The starting design was a nanobody directed against a Helicobacter tetratricopeptide repeat protein, and it lay across a largely helical surface of the target.

Target sequence: MLVVLKKRVWQVVLLLAMALGVCYANSQAEEYYKMAKSYDENKDYSKALQYYQKAAEMGSANAYTDLGLMYAKGEGVAKDYSKALQYYQKAAEMGSADAYNKLGLMYDMGEGVEQDYS

Starting nanobody: QVKLEESGGGLVQAGGSLRLSCAASERLSDSYRMAWFRQAPGAEREFVAVITLSDGKTYYADSVKGRFTISRDNAKVTVYLQMNNLKREDTAVYFCAVFNLPLIDKSGRLYTYWGQGTQVTVSS

Modelled complex:
């Protein structure tokens, strides 16, 4: 009885700690994403890339989409459609609606030509 | 080869409803996603909604969220788009699509199957 209660309490504590960690990570990801968007709008692509990468590492799907866009346009990085596709696919797996827009445009551009992004 | 056939388009007054269907020629793997895109005259094709075949999770474009609902049958052969409270801005050709989305660090060929589209026209 007492041993079972201790395990249940520790399970609840662990779940609460995980939930708090997720809330903190989401807040940080949003903050980094907003910073990246601001630098992007001011054409400071070096800092935009840096903060998009931080936001993406913290779980921002929108940051993955915008990283993909930077590679598709060659902003702050050399243009690389293969890398753009990989970032868009990651964002789409995370549920980004905007990533599906970007993927649709890339598929439309490649329609009638075989695409291999391996 | 998967073939997709859309149906259910037509003319509807603003505020009205339509239900689109997309039938696949064969049962689809759970690794695929089925989606709706639309293209208005003179515009680029844009995303509307997607459903993940493995677990039924759905995602929507902001412009249709709360008005459109994507769903599928249990055989994973047909996907539906219920469109409510239609607006003139919803006028477009609607395309069904099937996506094979590999994980980021492993890549095969990228495969997308498109239907031929069904016209939705929303009158004032």
């Amino acid at each position: 009885m007492l041993v079972v209660l201790k395990k249940r309490v520790w399970q609840v504590v662990l779940l609460l700690a995980m939930a708090l960690g997720v809330c903190y990570a989401n807040s940080q990801a949003e903050e980094y994403y907003k910073m990246a968007k601001s630098y992007d709008e001011n054409k400071d692509y070096s800092k935009a890339l840096q903060y998009y990468q931080k936001a993406a590492e913290m779980g921002s799907a929108n940051a993955y989409t915008d990283l993909g866009l930077m590679y598709a346009k060659g902003e702050g990085v050399a243009k690389d459609y293969s890398k753009a596709l990989q970032y868009y696919q990651k964002a789409a797996e995370m549920g980004s609606a905007d990533a599906y827009n970007k993927l649709g445009l890339m598929y439309d551009m490649g329609e009638g030509v075989e695409q291999d992004y391996s | 080869q998967v073939k997709l056939e859309e149906s259910g388009g037509g003319l509807v007054q603003a505020g009205g409803s339509l239900r689109l269907s997309c039938a696949a020629s064969e049962r689809l793997s759970d690794s695929y996603r089925m989606a709706w895109f639309r293209q208005a005259p003179g515009a680029e094709r844009e995303f509307v909604a997607v459903i993940t075949l493995s677990d039924g999770k759905t995602y929507y474009a902001d412009s249709v969220k709360g008005r459109f609902t994507i769903s599928r049958d249990n055989a994973k052969v047909t996907v539906y788009l219920q469109m409510n409270n239609l607006k003139r801005e919803d006028t477009a050709v609607y395309f069904c699509a099937v996506f094979n989305l590999p994980l980021i660090d492993k890549s095969g060929r990228l495969y997308t199957y498109w239907g031929q589209g069904t016209q939705v026209t929303v009158s004032s």

Residues are numbered sequentially along each chain, not by an antibody scheme. All structures and binding outcomes were computed, and none was checked by experiment.

In the binder's framework, Phe37 and Glu44 rested on target Gly104 and Leu105, while Phe47 covered target Ala97, Tyr100 and Asn101. Arg33 of CDR1 hydrogen-bonded to target Tyr100, CDR2 lay over target Gly95 and Tyr100, and CDR3 reached target Leu85, Gln89, Lys90, Tyr107 and Glu114. Each round edited the binder's best version so far, the incumbent, and was judged against it.

## Round 1: L110W/T112S

In CDR3, Leu110 touched target Leu85 and Tyr107, and Thr112 also leaned on Tyr107. L110W/T112S was predicted to benefit binding and became the incumbent. In a shifted pose, Trp110 additionally reached target Leu103 and Tyr117, while Ser112 hydrogen-bonded to the backbone of target Tyr107 and Gly112. Broader hydrophobic cover and new hydrogen bonds may both have helped.

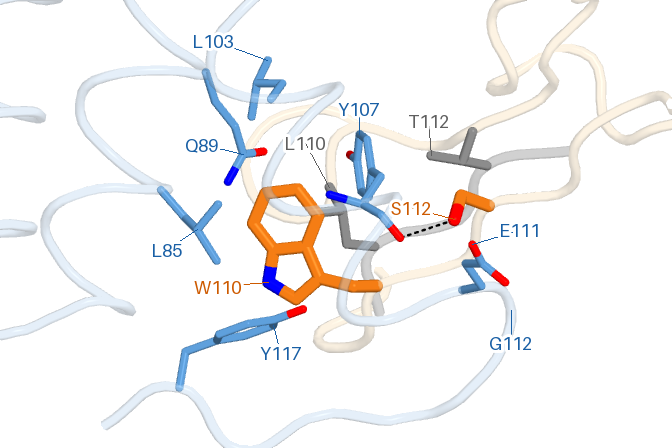
L110W/T112S near target Leu85, Leu103, Tyr107 and Tyr117, with old side chains gray, new ones orange and target residues blue. Throughout, dashed lines are the polar contacts of just the one model drawn; the description keeps to bonds found in a majority of the models.

## Round 2: R109K/S112T

Arg109 of CDR3 formed a salt bridge with target Glu114, and Ser112 bonded to the target backbone. In the R109K/S112T variant, the predicted hold on the target was essentially unchanged, so the incumbent stayed. Lys109 found no lasting partner, and Thr112 merely touched target Tyr107, suggesting that the lost polar contacts were dispensable.

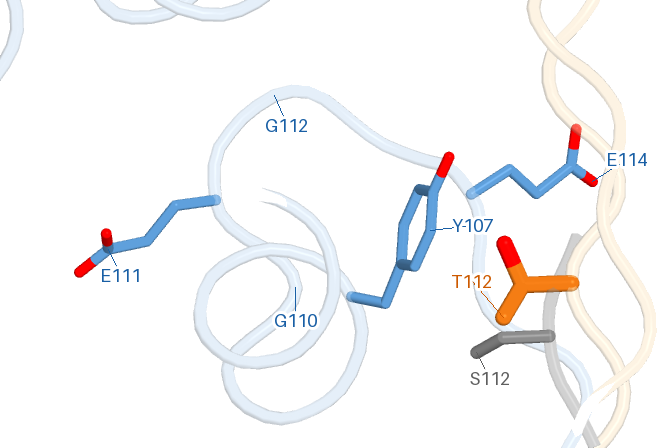
S112T beside target Tyr107 and Gly112.

## Round 3: Y59L/L101I

Tyr59 of CDR2 covered target Gly95 and Tyr100 and hydrogen-bonded to the backbone of target Glu93; Leu101 of CDR3 met target Gln89. The modelled grip of Y59L/L101I neither tightened nor loosened appreciably, and it was not adopted. Leu59 kept the packing without the hydrogen bond, while Ile101 only grazed the target. The tyrosine hydroxyl therefore seemed unnecessary.

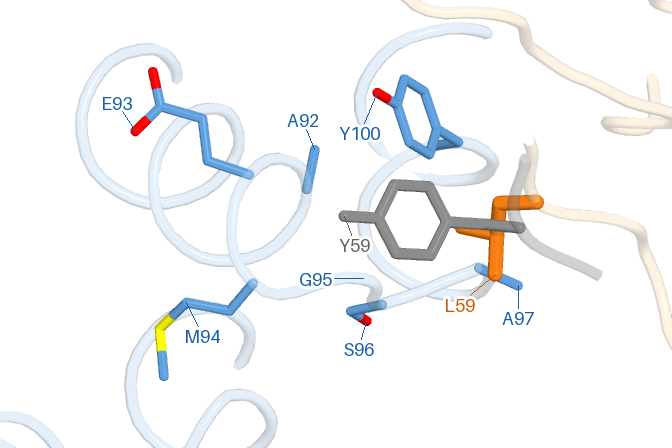
Y59L near target Glu93, Gly95 and Tyr100.

## Round 4: V50L/L101I

Val50 of CDR2 sat against target Tyr100, and Leu101 against target Gln89. Put simply, V50L/L101I was predicted to make the binder stick far less tightly, and it was discarded. No reliable pose emerged. Since L101I had been tolerated in round 3, suspicion fell on Leu50, whose extra bulk may have crowded the target ring.

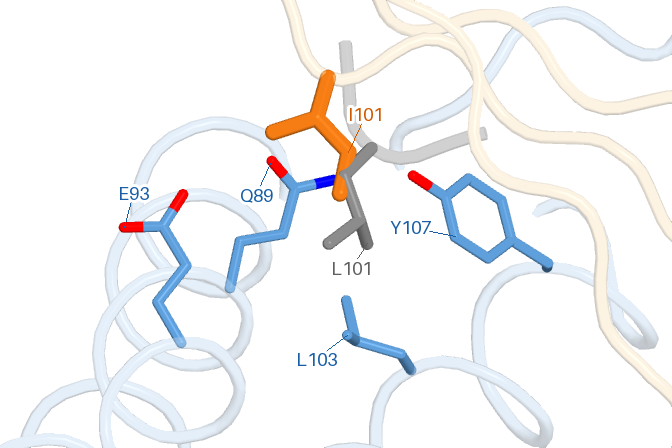
L101I near target Gln89 and Glu93.

## Round 5: Y59W/S112G

Tyr59 lay over target Gly95 and Tyr100, and Ser112 against target Tyr107. For predicted binding, Y59W/S112G was harmful, and the incumbent remained. The variant could not be placed with confidence. Tryptophan may have been too large for its site, or glycine may have made CDR3 too flexible.

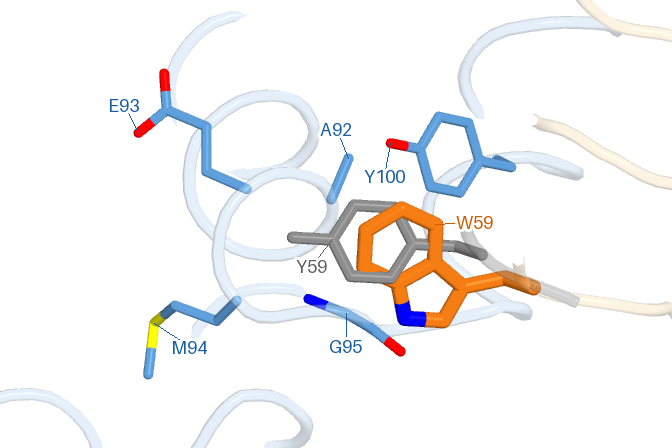
Y59W near target Glu93, Gly95 and Tyr100.

## Round 6: I104R/S112Q

In CDR3, Ile104 now contacted target Glu93, while Ser112 sat close to the backbone of target Tyr107. The computed hold of I104R/S112Q was much weaker, and it was rejected. Its pose was too uncertain to assign contacts. Both edits put long polar side chains in place of compact ones, which possibly disrupted the loop's fit.

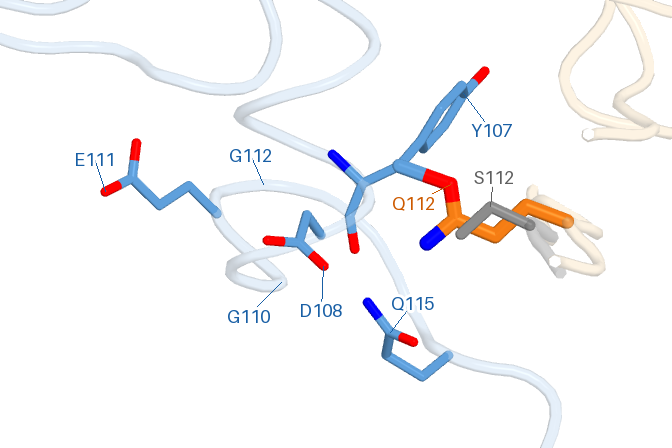
S112Q near target Tyr107, Asp108 and Gly112.

## Round 7: L103T/I104K

The binder's Leu103, in CDR3, lay against target Gln89 and made a backbone hydrogen bond to it; Ile104 touched target Glu93. The predicted grip of L103T/I104K loosened, leaving the incumbent in place. Neither new residue kept a stable contact, even though lysine might have paired with the glutamate. This stretch apparently depended on nonpolar packing.

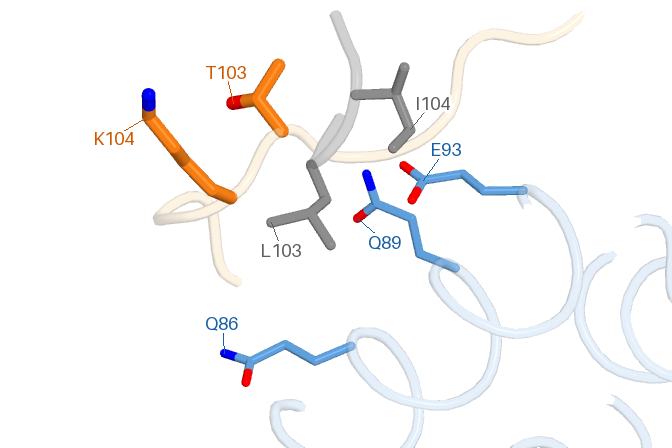
L103T/I104K near target Gln86, Gln89 and Glu93.

## Round 8: F99L/W110L

Phe99 of CDR3 touched target Tyr100 and Tyr107, and Trp110 spanned target Leu85, Leu103, Tyr107 and Tyr117. F99L/W110L was expected to stick much less tightly and was dropped. No dependable pose was found. Removing both aromatic rings at once probably left the hydrophobic patch poorly covered, though neither edit could be blamed alone.

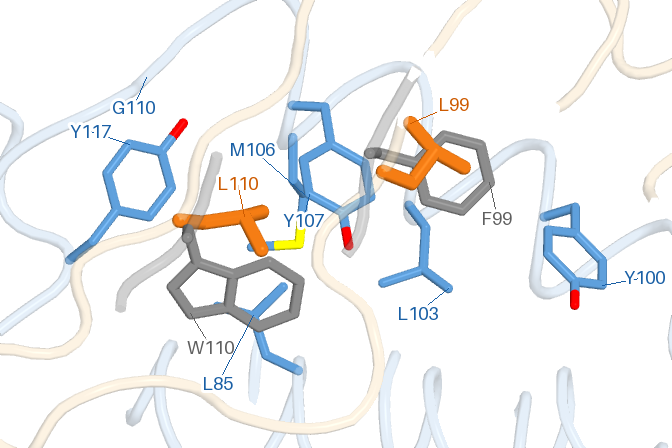
F99L/W110L near target Leu85, Tyr100, Leu103 and Tyr107.

## Round 9: N100L/R109N

Asn100 of CDR3 shared a backbone hydrogen bond with target Tyr107, and Arg109 paired with target Glu114. N100L/R109N was detrimental to modelled binding and was not kept. The binder's placement became uncertain. The salt bridge had been lost harmlessly in round 2, so altered loop geometry seemed a likelier cause.

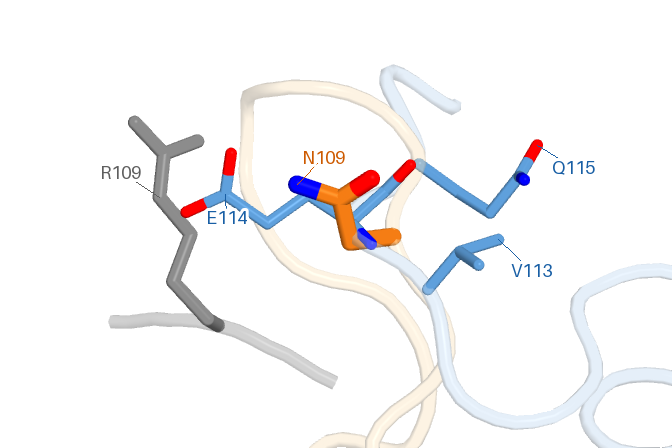
R109N, with the variant laid onto the earlier pose, near target Val113, Glu114 and Gln115.

## Round 10: D30S/Y59I

Asp30 of CDR1 had no persistent target contact, whereas Tyr59 met target Glu93, Gly95 and Tyr100. In the D30S/Y59I variant the predicted hold was stronger, and it became the incumbent. Ser30 also stayed clear, but Ile59 packed against target Gly95, Ala97 and Tyr100. The binder's Arg33 regained its bond to target Tyr100, while Arg109 lost its salt bridge. A branched aliphatic side chain plausibly suited these small target residues, although D30S could have contributed indirectly.

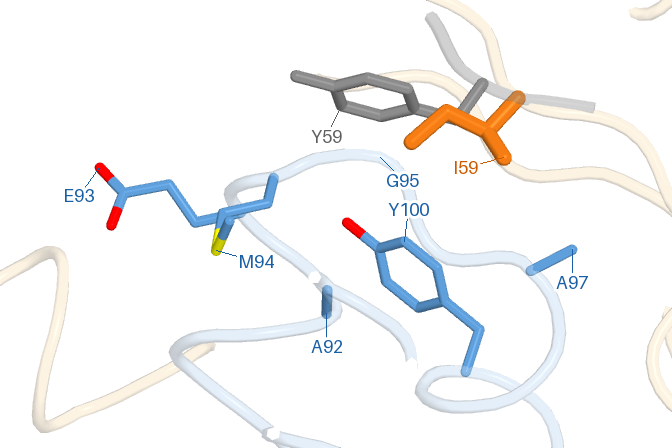
Y59I near target Gly95, Ala97 and Tyr100.

## Round 11: I104V/G108E

Ile104 rested on target Glu93, and Gly108 of CDR3 just brushed target Tyr117 and Ser118. The computed grip of I104V/G108E slackened, and it was set aside. Val104 met target Gln86 instead, Glu108 found no partner, and the binder's Leu103 lost target Gln86 and Gln89. Shortening the isoleucine or replacing the flexible glycine may have reshaped the loop.

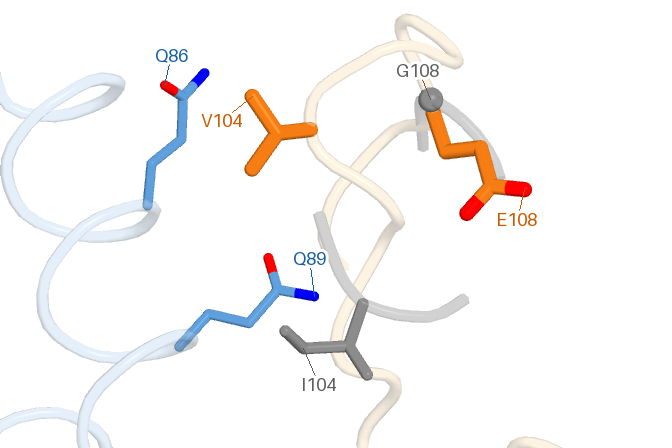
I104V/G108E, with the old binder laid onto the new pose, near target Gln86 and Gln89.

## Round 12: I59F/I104K

Ile59 covered target Gly95, Ala97 and Tyr100, and Ile104 touched target Glu93. I59F/I104K was predicted to make the binder stick less tightly, so the incumbent stood. Phe59 missed target Ala97, Lys104 again failed to engage, and the binder's Leu103 lost its backbone bond to target Gln89. These losses evidently outweighed the restored salt bridge to target Glu114.

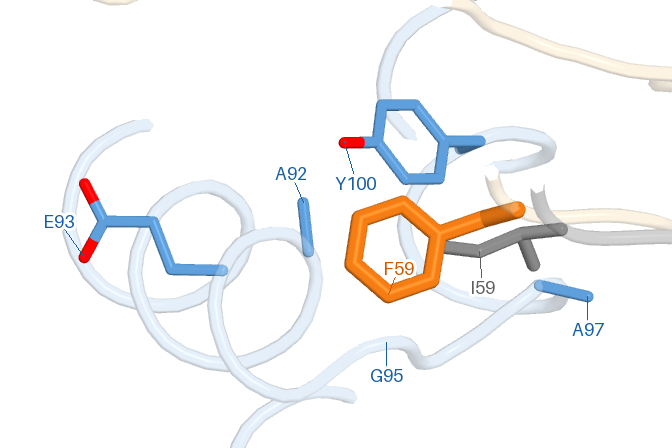
I59F near target Gly95, Ala97 and Tyr100.

## Round 13: L101F/W110I

Leu101 touched only target Gln89, while Trp110 spread over target Leu85, Gln89, Leu103, Tyr107 and Tyr117. For predicted binding, L101F/W110I was beneficial, and it took over as incumbent. The pose shifted, with Phe101 lying along target Gln89, Ala92 and Glu93, and Ile110 against target Leu85, Gly112 and Val113. The binder's Arg33 bonded to the backbone of target Ala92, and framework Gln39 to target Asp108, although its Phe99 and Asn100 left target Tyr107. The added ring and the smaller residue at 110 may together have let the binder settle more closely.

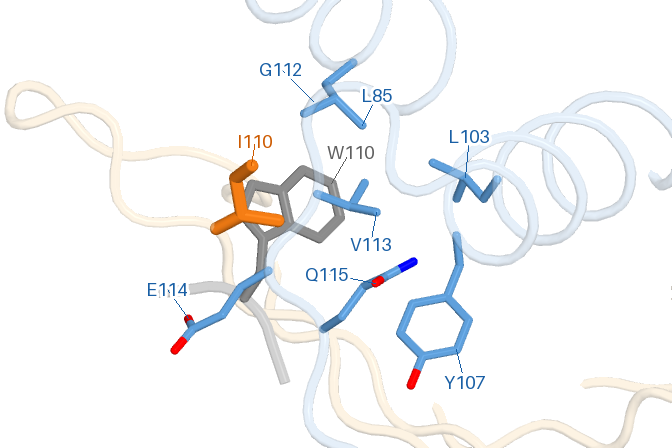
W110I near target Leu85, Gly112 and Val113.

## Round 14: P102K/Y111V

In CDR3, Pro102 skimmed target Gln89, and Tyr111 had no consistent target contact. The modelled hold of P102K/Y111V was weaker, and it was not retained. Neither replacement engaged the target, but the pose moved, and the binder's Arg45 lost target Tyr107. The original residues may have supported the loop's shape.

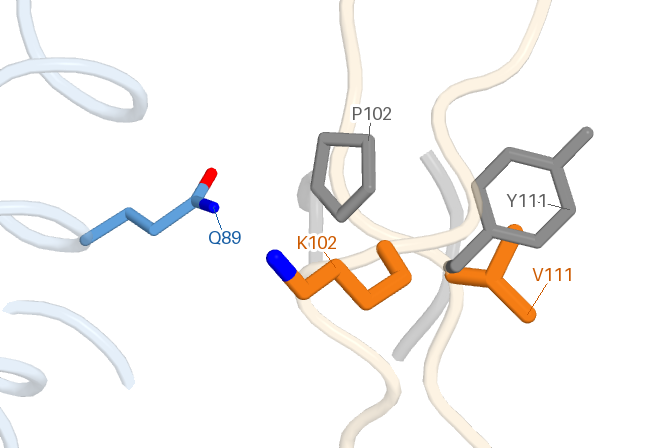
P102K/Y111V near target Gln89.

## Round 15: S107P/Y111V

Neither Ser107 nor Tyr111 of the binder's CDR3 touched the target steadily. The predicted grip of S107P/Y111V loosened, and the incumbent was kept. The new residues also stayed clear, yet the bonds to target Ala92 and Asp108 gained in round 13 disappeared. Direct contacts at the edited sites offered no explanation. Y111V, shared with round 14, was a suspect but was never tested alone.

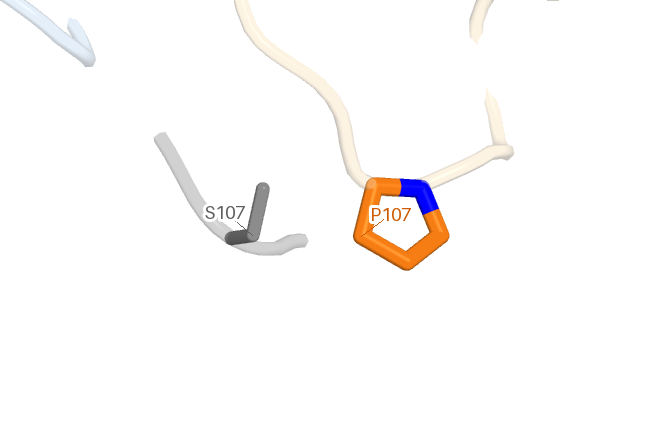
S107P, with the old binder laid onto the new pose and no target residue near enough to draw.

## What the target wants from a binder

The best design came from round 13 and carried D30S/Y59I/L101F/W110I/T112S, the tryptophan having been an intermediate for Leu110; relative to the start, position 110 thus changed as L110I. It was predicted to bind far better than the starting design, with a confidently modelled interface.

Final nanobody: QVKLEESGGGLVQAGGSLRLSCAASERLSSSYRMAWFRQAPGAEREFVAVITLSDGKTIYADSVKGRFTISRDNAKVTVYLQMNNLKREDTAVYFCAVFNFPLIDKSGRIYSYWGQGTQVTVSS

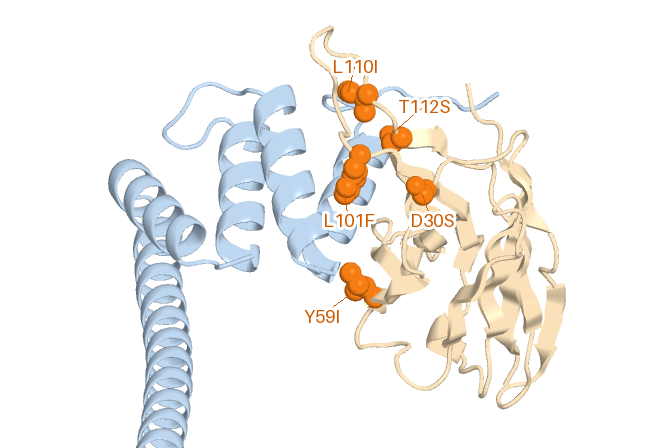
The whole final complex, with the target pale blue, the binder pale orange and side chains that differ from the start as orange spheres.

The predictions favored hydrophobic cover of the target's helices. Target Tyr100 was central, surrounded by the binder's Phe37, Phe47, Val50 and Phe99 and hydrogen-bonded by Arg33. Framework Arg45 and Trp114 packed against target Tyr107, while Gln39 and Arg45 supplied polar partners for target Asp108. Of these binder positions, only 50 and 99 were varied.

Elsewhere on the binder, the predictions favored isoleucine at 59 over target Gly95 and Ala97, and phenylalanine at 101 along target Gln89 to Glu93, paired with isoleucine at 110 against target Leu85 and Val113. They also favored keeping nonpolar Leu103 and Ile104 against the helix bearing target Gln86 and Gln89, and a small hydroxyl-bearing residue at 112. The salt bridge to target Glu114 appeared optional.

They disfavored variants that enlarged Val50, placed tryptophan or phenylalanine at 59, put a positive charge at 104, removed both rings at 99 and 110, or altered CDR3 residues that may shape the loop, such as Asn100, Pro102, Gly108 and Tyr111. Because the edits came in pairs, each of these preferences remains an inference.